The surface that the binder covers on its target, a GntR-family transcriptional regulator from Pseudomonadota, is largely helical, with nonpolar side chains set among charged ones. The binder is a 76-residue miniprotein that meets this surface mainly through its first helix. All structures and effects described here come from computation, not from experiment.

Target sequence: MKQSIIKKNTKILDLHPEVEERPTSYIAQIYNQIKKSLINGELKPGEKLKIDSLKEIYNVGSTPIREALTWLVADNLVQKIDQKGFVATESTIQDFKEILKTRLWIEEIAFRKSMQNKKSIDSWEEELIVLCHRMEKRDWKEEYDPSNTNSWEMIHKKFHMTLVNRCRSEYLVKFCEQLYDLNLRFRFILIKQKKSYHKRQVNTEHADILKHVLKRDENKAVNALIGHYKITDKYFDK

Starting binder sequence: MEDLTRDELEDYLYAVAYRALFRSNPDADDDLKDAIMRRVERLVDEAEDNPEKNAAAIELGRRLKRGDGDVEDFLR

Backbone model:
Amino acid sequence: MKQSIIKKNTKILDLHPEVEERPTSYIAQIYNQIKKSLINGELKPGEKLKIDSLKEIYNVGSTPIREALTWLVADNLVQKIDQKGFVATESTIQDFKEILKTRLWIEEIAFRKSMQNKKSIDSWEEELIVLCHRMEKRDWKEEYDPSNTNSWEMIHKKFHMTLVNRCRSEYLVKFCEQLYDLNLRFRFILIKQKKSYHKRQVNTEHADILKHVLKRDENKAVNALIGHYKITDKYFDK
Amino acid sequence: MEDLTRDELEDYLYAVAYRALFRSNPDADDDLKDAIMRRVERLVDEAEDNPEKNAAAIELGRRLKRGDGDVEDFLR
């Protein structure tokens, strides 16, 4: 009896080689849980993150909590304040506008460099097609869960990081990723608090970016990405 | 790498077919995308039912999952 070489399975997406399908370490699991709470707003911007409280919530010792918080400090989602411990990073409208401005500057550069890099460009384009296709099958308004690599938001992050990951600068990619994560809080504020935001045609916006990438029209692709990011700003401007 | 799920094969074959079609018809509409998807689904079903007869499609999916190789060489 011959064994099938294709696994019989439900739909499982393995799209994020740089992001583990499941966290494999204890600290990474705690990191993801705290990050989930920060992004979903259960831990509020500016809130003091008391280690004793987090120990009880996650039923773990103080060392893994402290290490997970240190990873979040490196991501700029948490701040360590001298003598006060750890605090969730603020999410004011001024912070959003600074994040947006910086994203537009550095992601334009990184995206242009990615499109100009012709090595293995077919594989890069195919990955972008797969990511867009997978996003279209999912609800973009679902709750953030970084442990679920098949969620819309995790696929969405992979799509945006793929747009910039060929710029040949590890520092630039890391900056783009940090700004992506900082911006994520603001999107979830809008999802939860602004009914008009639910009318946004997110899949069409991504398809427009992809269309211009596949046409190799660098200027139109960049304009589509910039427009995609600026739509969020309209919902904060009253 | 030897563990290629049905969904992975479907997604990679779709991406190859869509990119090839897009180069010849950049304004392809939703009906054409759906036709590509239906054809890909049939190919994947056939590959699950008879992997030996469809080894080329399965190997293409494995190469694309690895990020390895030139897709155009495979489609020729």
């Amino acid at each position: 009896m011959k064994q099938s070489i294709i696994k019989k399975n439900t739909k499982i997406l393995d799209l994020h080689p740089e992001v583990e399908e499941r966290p494999t370490s204890y600290i990474a699991q705690i990191y993801n849980q705290i990050k989930k709470s920060l992004i979903n707003g259960e831990l509020k911007p500016g809130e003091k993150l008391k280690i004793d409280s987090l120990k009880e919530i996650y039923n773990v010792g103080s060392t893994p909590i402290r290490e997970a918080l240190t990873w979040l400090v490196a991501d700029n989602l948490v701040q360590k304040i001298d003598q006060k411990g750890f605090v969730a990073t603020e999410s004011t409208i001024q912070d959003f506008k600074e994040i947006l401005k910086t994203r537009l500057w550095i992601e334009e550069i990184a995206f242009r460099k990615s499109m100009q890099n012709k090595k293995s460009i077919d594989s890069w384009e195919e990955e972008l097609i797969v990511l867009c296709h997978r996003m279209e099958k999912r609800d973009w308004k679902e709750e953030y869960d970084p442990s679920n690599t098949n969620s819309w938001e995790m696929i969405h992050k992979k799509f945006h990081m793929t747009l910039v990951n060929r710029c040949r600068s590890e520092y630039l990619v890391k900056f783009c990723e940090q700004l992506y994560d900082l911006n994520l809080r603001f999107r979830f504020i809008l999802i939860k608090q602004k009914k008009s935001y639910h009318k946004r045609q997110v899949n069409t916006e991504h398809a427009d970016i992809l269309k211009h990438v596949l046409k190799r029209d660098e200027n139109k692709a960049v304009n589509a990405l910039i427009g995609h990011y600026k739509i969020t700003d309209k919902y904060f401007d009253k | 790498m030897e563990d290629l799920t049905r969904d992975e094969l479907e997604d990679y074959l779709y991406a190859v077919a869509y990119r090839a079609l897009f180069r010849s018809n950049p304004d392809a509409d939703d009906d054409l995308k759906d036709a590509i998807m239906r054809r890909v689904e049939r190919l994947v079903d056939e590959a699950e039912d008879n992997p030996e007869k469809n080894a080329a499609a399965i190997e293409l999916g494995r190469r694309l999952k690895r990020g390895d190789g030139d897709v155009e060489d495979f489609l020729r």

One helical stretch of the target presents the acidic D122, E125 and E126, then the nonpolar I129 and V130, and finally H133, R134 and K137. Another contributes K211, L214 and K215. Every edit is made in the binder, and each mutant is built on and compared with the best design so far.

## Mutant 1: D3T and F22I

Engineered into the starting design, D3T and F22I are predicted to preserve binding. Binder F22, in helix 1, lies against target K211, L214 and K215, whereas the smaller isoleucine reaches only L214. The binder shifts, however, so that its loop residues T3 and P26 meet target I5 and K215, respectively. These gains may offset the loss, and neither edit is kept.

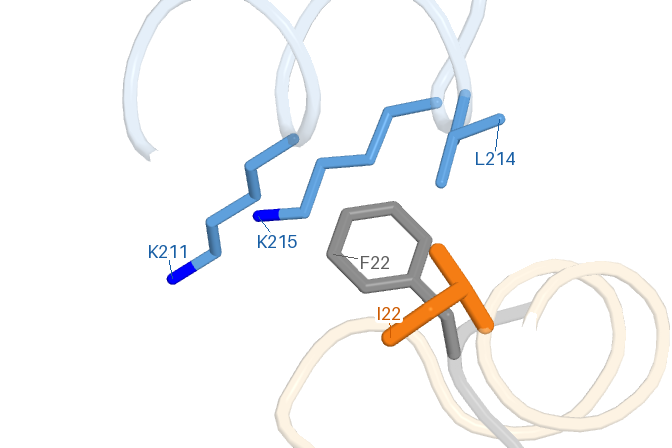
F22I near target K211, L214 and K215, with the old side chain in gray, the new one in orange and target residues in blue. Here and below, any dashes link polar atoms that lie close in one sampled model; the discussion ignores those that don't recur across predictions.

## Mutant 2: R19E and E48I

The predicted interaction between the target and the R19E/E48I variant is essentially unaffected. Binder R19, in helix 1, forms salt bridges with target D122 and E126; glutamate instead puts a negative charge beside these and E125. Loop position 48 makes no lasting contact in either form. The binder repositions, its Y12 leaving target V130 and its K65 pairing with target E126, which may compensate for the repulsion. The starting design stays.

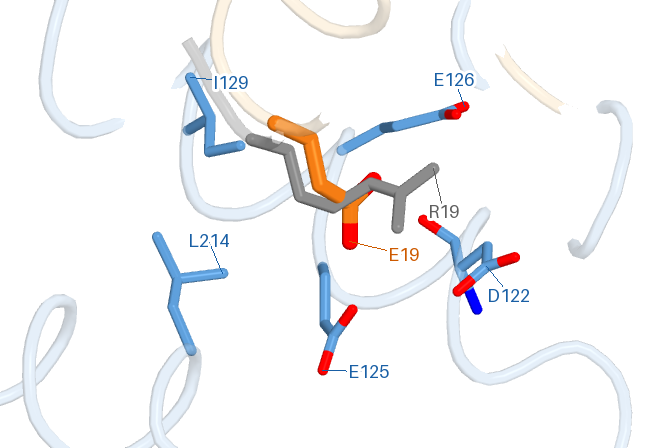
R19E with target D122, E125, E126, I129 and L214.

## Mutant 3: L4V

L4V is expected to strengthen the complex greatly. Neither side chain at this loop position holds a steady contact with the target, so the effect appears indirect. The binder settles differently: its E10 gains a hydrogen bond to target H133 and its K65 a salt bridge to E126, while its Y12 leaves V130 and its R23 leaves D122. The contacts do not explain why a shorter side chain causes this. L4V is carried forward.

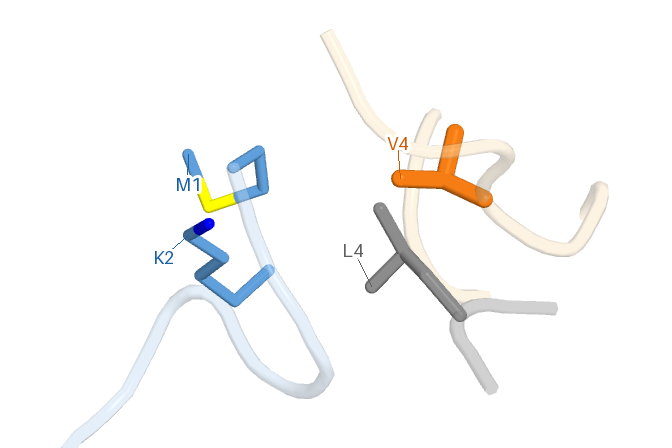
L4V with target M1 and K2.

## Mutant 4: D11V

Incorporating D11V is predicted to reduce affinity sharply. Binder D11, in helix 1, rests against target V130 and forms a salt bridge with R134. With valine, no reliable binding arrangement emerges. Valine cannot pair with arginine, and its branched side chain is less suited to a helix, either of which may contribute. The edit is dropped.

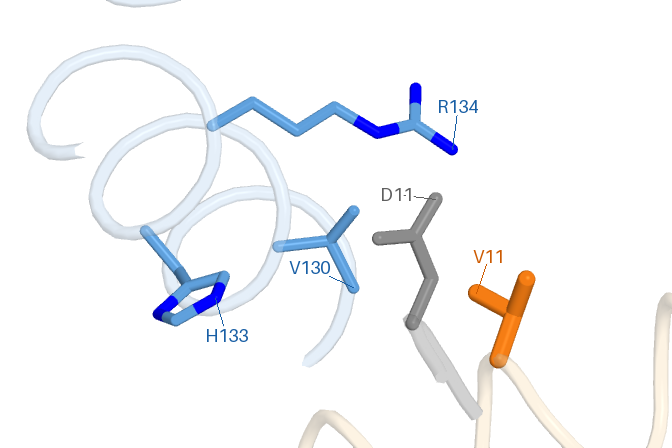
D11V with target V130, H133 and R134.

## Mutant 5: Y12F and K65R

Y12F and K65R leave the modelled hold of the binder on the target tighter. Binder Y12 has no persistent contact, but phenylalanine, lacking the hydroxyl, nestles against the nonpolar target loop residues I12 and L13. In binder helix 3, R65 retains the lysine's salt bridge to target E126, and its guanidinium adds a hydrogen bond to the backbone of I12. Both edits engage the same loop and both are kept, though their shares of the gain are unknown.

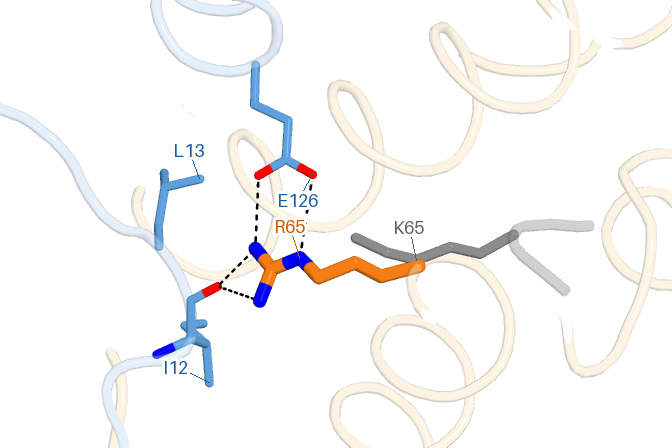
K65R with target I12, L13 and E126.

## Mutant 6: R19E

As for R19E alone, the binder is predicted to end up binding worse. Binder R19 now bridges to target D122, E125 and E126. Glutamate forfeits these pairings and sits near the negative E125, and binder A15 loses touch with E126. The earlier tolerance of R19E may reflect compensation that is unavailable here, since position 65 already pairs with E126. Arginine stays.

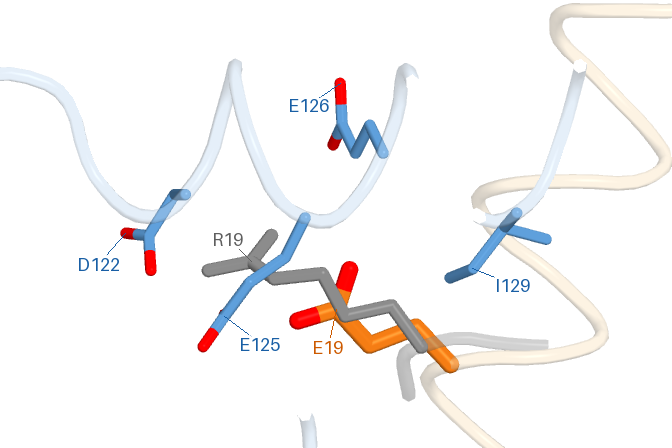
R19E with target D122, E125, E126 and I129.

## Mutant 7: E10W and A15W

Introduced into the best design so far, E10W and A15W loosen predicted binding drastically, and the complex cannot be modelled with confidence. In binder helix 1, E10 hydrogen-bonds to target H133 and pairs with K137, while A15 fits against E126 and I129. Tryptophan removes the charge at the first position and probably crowds the second. Neither edit is retained.

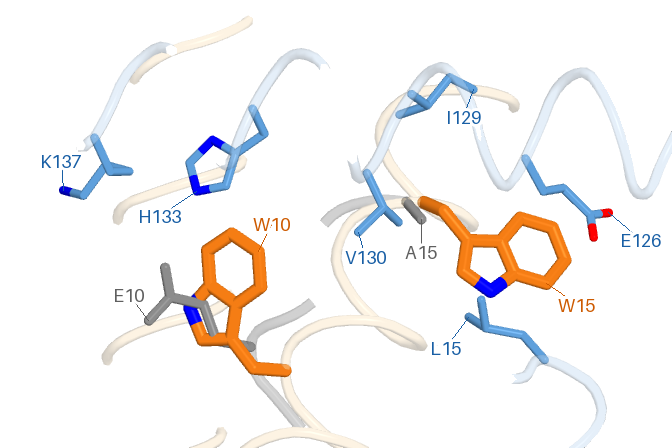
A15W and E10W with target L15, E126, I129, V130, H133 and K137.

## Mutant 8: Y18Q

The computed interaction between the target and the Y18Q variant suffers. The ring of binder Y18, in helix 1, spans target I129 and L214, but glutamine reaches only I129. Binder F22 also loses target K211 and K215, and binder K33 its salt bridge to E136. A broad aromatic side chain seems to seat the binder across both helical stretches, and tyrosine stays.

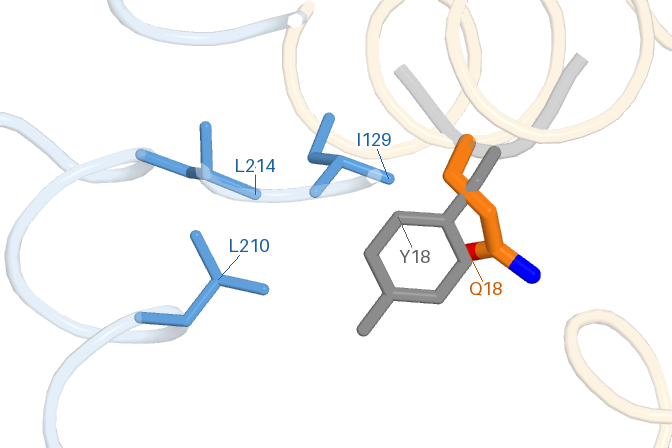
Y18Q with target I129, L210 and L214.

## Mutant 9: E10L and A15Q

E10L and A15Q are expected to weaken the complex severely. Once more, no dependable placement of the binder is found. Leucine cannot reproduce the polar contacts of binder E10 with target H133 and K137, and glutamine may be too large for the space that A15 occupies against E126 and I129. This pair alone cannot show which matters more, and both are discarded.

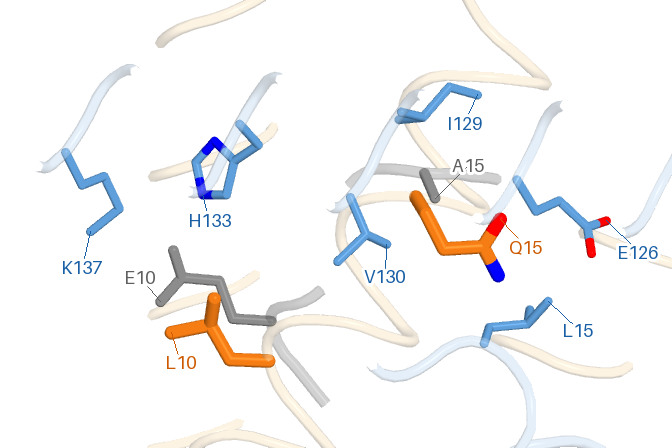
A15Q and E10L with target L15, E126, I129, V130, H133 and K137.

## Mutant 10: E10K

Incorporating E10K is not predicted to alter affinity appreciably. Lysine gives up target H133 and K137, and binder F12 loses L13, while binder V16 meets E126 and R19 hydrogen-bonds to the backbone of D122. The contacts of E10 thus look dispensable, which suggests, without proving, that enlarging A15 is the main problem in mutants 7 and 9. E10K is not adopted.

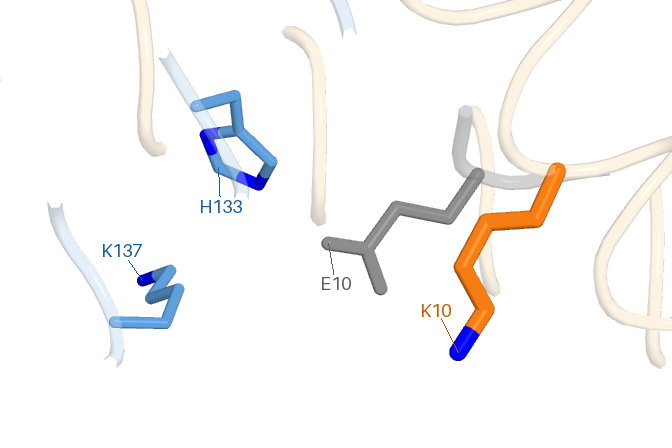
E10K with target H133 and K137.

## Mutant 11: D11S and R23I

D11S and R23I leave the binder's predicted grip looser than in the best design so far. Binder S11 still touches target V130 but has no charge for R134. Binder R23, in helix 1, pairs with target E125 despite the nearby positive R216, whereas isoleucine makes no stable contact. The binder also moves. Either lost salt bridge could account for the decline, and both edits are set aside.

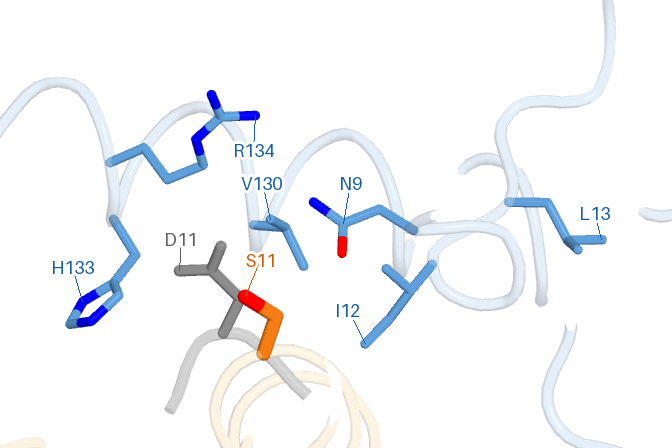
D11S with target N9, I12, L13, V130, H133 and R134.

## Mutant 12: E2N and R62D

With E2N and R62D, the binder ends up binding worse in the model. Binder loop residue E2 only grazes target T10 and I12, and R62, in helix 3, only grazes I12. Neither replacement keeps these contacts, and binder F12 loses target L13. Such marginal changes explain the result poorly, although reversing a charge at position 62 might disturb the binder itself. Neither edit is kept.

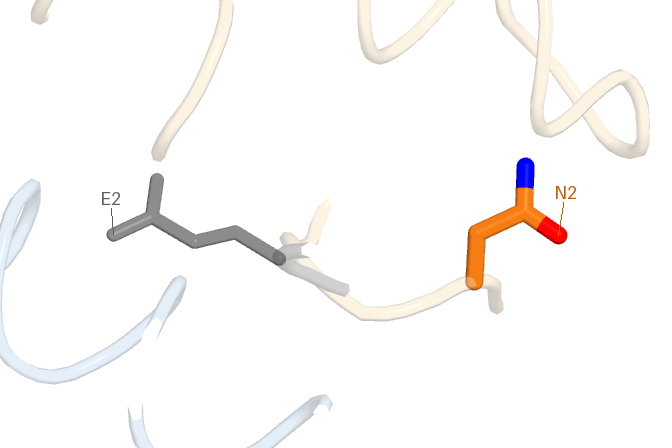
E2N, with the old binder laid onto the new pose and no target residue close enough to be drawn.

## Mutant 13: D11S

Engineered alone into the best design so far, D11S is predicted to loosen binding. Serine keeps target V130 and hydrogen-bonds to R134, but the salt bridge is gone. Binder E10 loses its hydrogen bond to target H133, while R19 gains one to the backbone of D122. A neutral hydrogen bond appears to be an inadequate substitute for a charge pair at R134, so the edit is rejected.

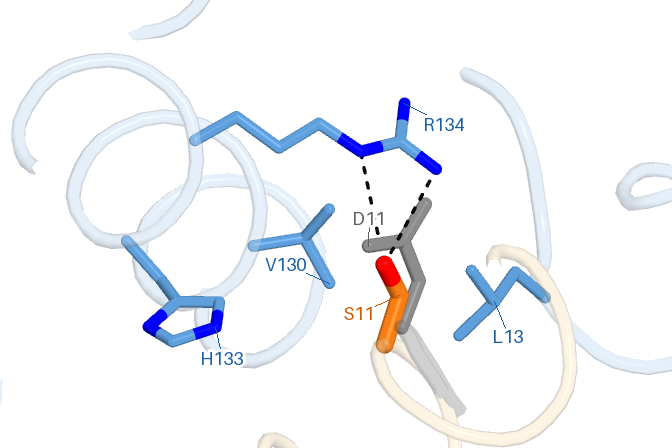
D11S with target L13, V130, H133 and R134.

## Mutant 14: F22R and R65I

The modelled interaction between the target and the F22R/R65I variant suffers badly. Binder R22 retains target L214 but loses K211 and K215, whose positive charges may repel it. Binder I65 can form neither the salt bridge to target E126 nor the hydrogen bond to the I12 backbone, and binder R19 loses its pairing with E125. Both edits plausibly contribute, and both are dropped.

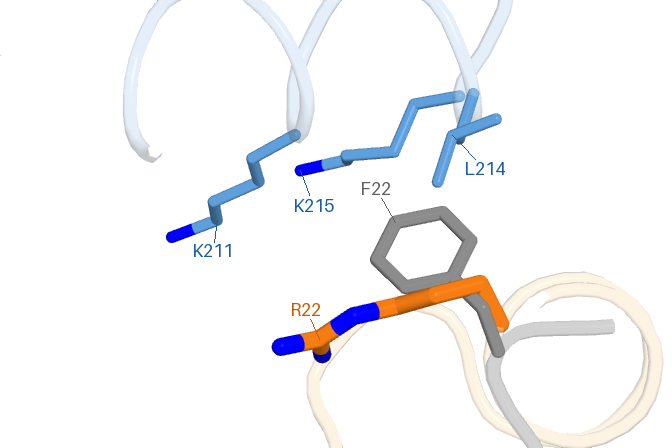
F22R with target K211, L214 and K215.

## Mutant 15: R23A

R23A is expected to weaken the complex. Alanine removes the salt bridge from binder R23 to target E125 and makes no contact of its own. It also relieves the close approach to the positive target R216, but that seems to be worth less than the lost attraction. Arginine is retained.

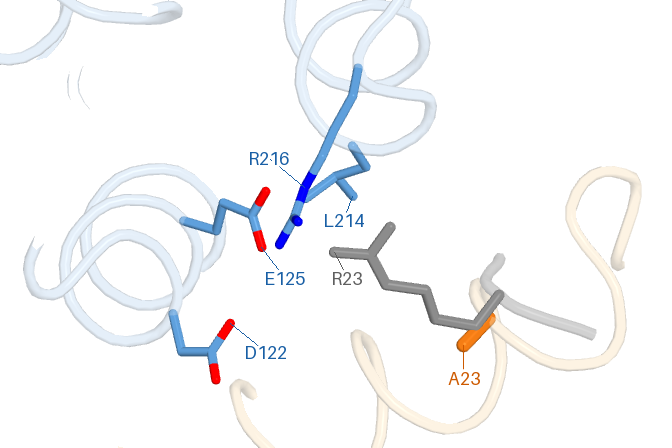
R23A with target D122, E125, L214 and R216.

## Mutant 16: D11E and F22M

Incorporating D11E and F22M is predicted to boost affinity. Binder E11 preserves the contact with target V130 and the salt bridge to R134, and its longer side chain also lies along that arginine. The flexible, nonpolar M22 keeps target L214 and K215 but gives up K211. Binder R23 comes to rest against target R216, while K33 loses its salt bridge to E136. The gain cannot be assigned to either edit alone, and both are carried forward.

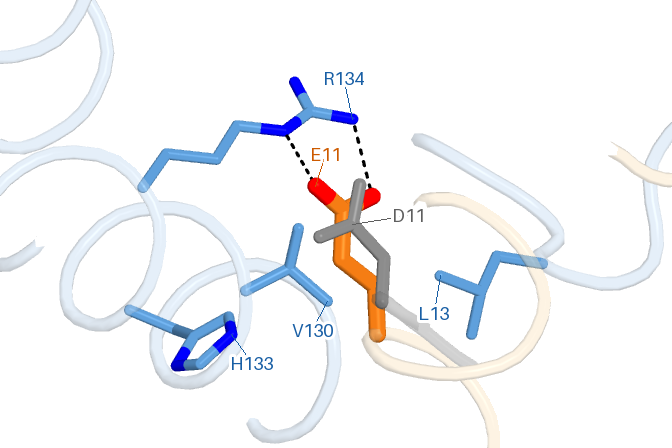
D11E with target L13, V130, H133 and R134.

## Mutant 17: E10P and F12L

E10P and F12L leave the computed hold on the target far looser. Proline loses the salt bridge to target K137 and, lacking a backbone NH, may distort helix 1. Binder L12 merely brushes target E126, abandoning the I12 and L13 that phenylalanine covers. As the binder shifts, its V4 loses target I12 and its M22 loses K215, although its R23 gains a salt bridge to E125. Since E10K is tolerated, helix distortion or the missing ring is a likelier cause than the lost charge. Neither edit is kept.

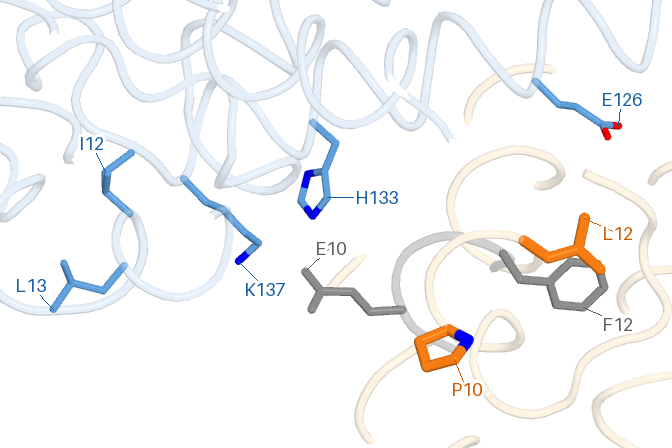
F12L and E10P with target I12, L13, E126, H133 and K137.

## The final design and what the target favors

The best design overall is mutant 16, which carries L4V, D11E, Y12F, F22M and K65R. Its interface is modelled with confidence, and it is predicted to bind far better than the starting design.

Final binder sequence: MEDVTRDELEEFLYAVAYRALMRSNPDADDDLKDAIMRRVERLVDEAEDNPEKNAAAIELGRRLRRGDGDVEDFLR

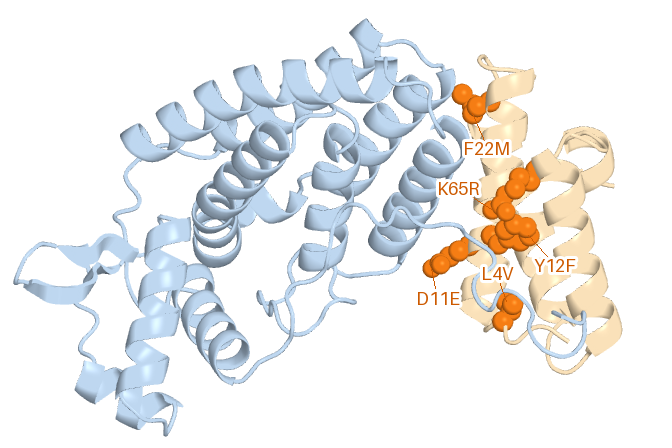
The whole final complex, with the target in pale blue, the binder in pale orange and the side chains that differ from the start as orange spheres.

The predictions favor a binder whose first helix matches the charges on either side of the target's I129 and V130. Binder position 11 needs an acid for target R134, while arginines at 19 and 23 suit the acidic area around D122 and E125. Between them, position 15 probably needs to stay small, and an aromatic ring at 18 links I129 to L214. Binder Y14, never edited, covers I129 and H133, and a nonpolar residue at 22 suits L214.

The target loop at I12 and L13 offers a further foothold. The favored combination there is phenylalanine at binder position 12 and arginine at 65, which also pairs with target E126, along with valine at 4, which touches I12 in the final model.

The predictions argue against a neutral residue at 11, an acid at 19, glutamine at 18 and alanine at 23. On the weaker evidence of paired edits, it is also best to avoid bulk at 15, proline at 10, leucine at 12, a positive charge at 22 and a nonpolar residue at 65.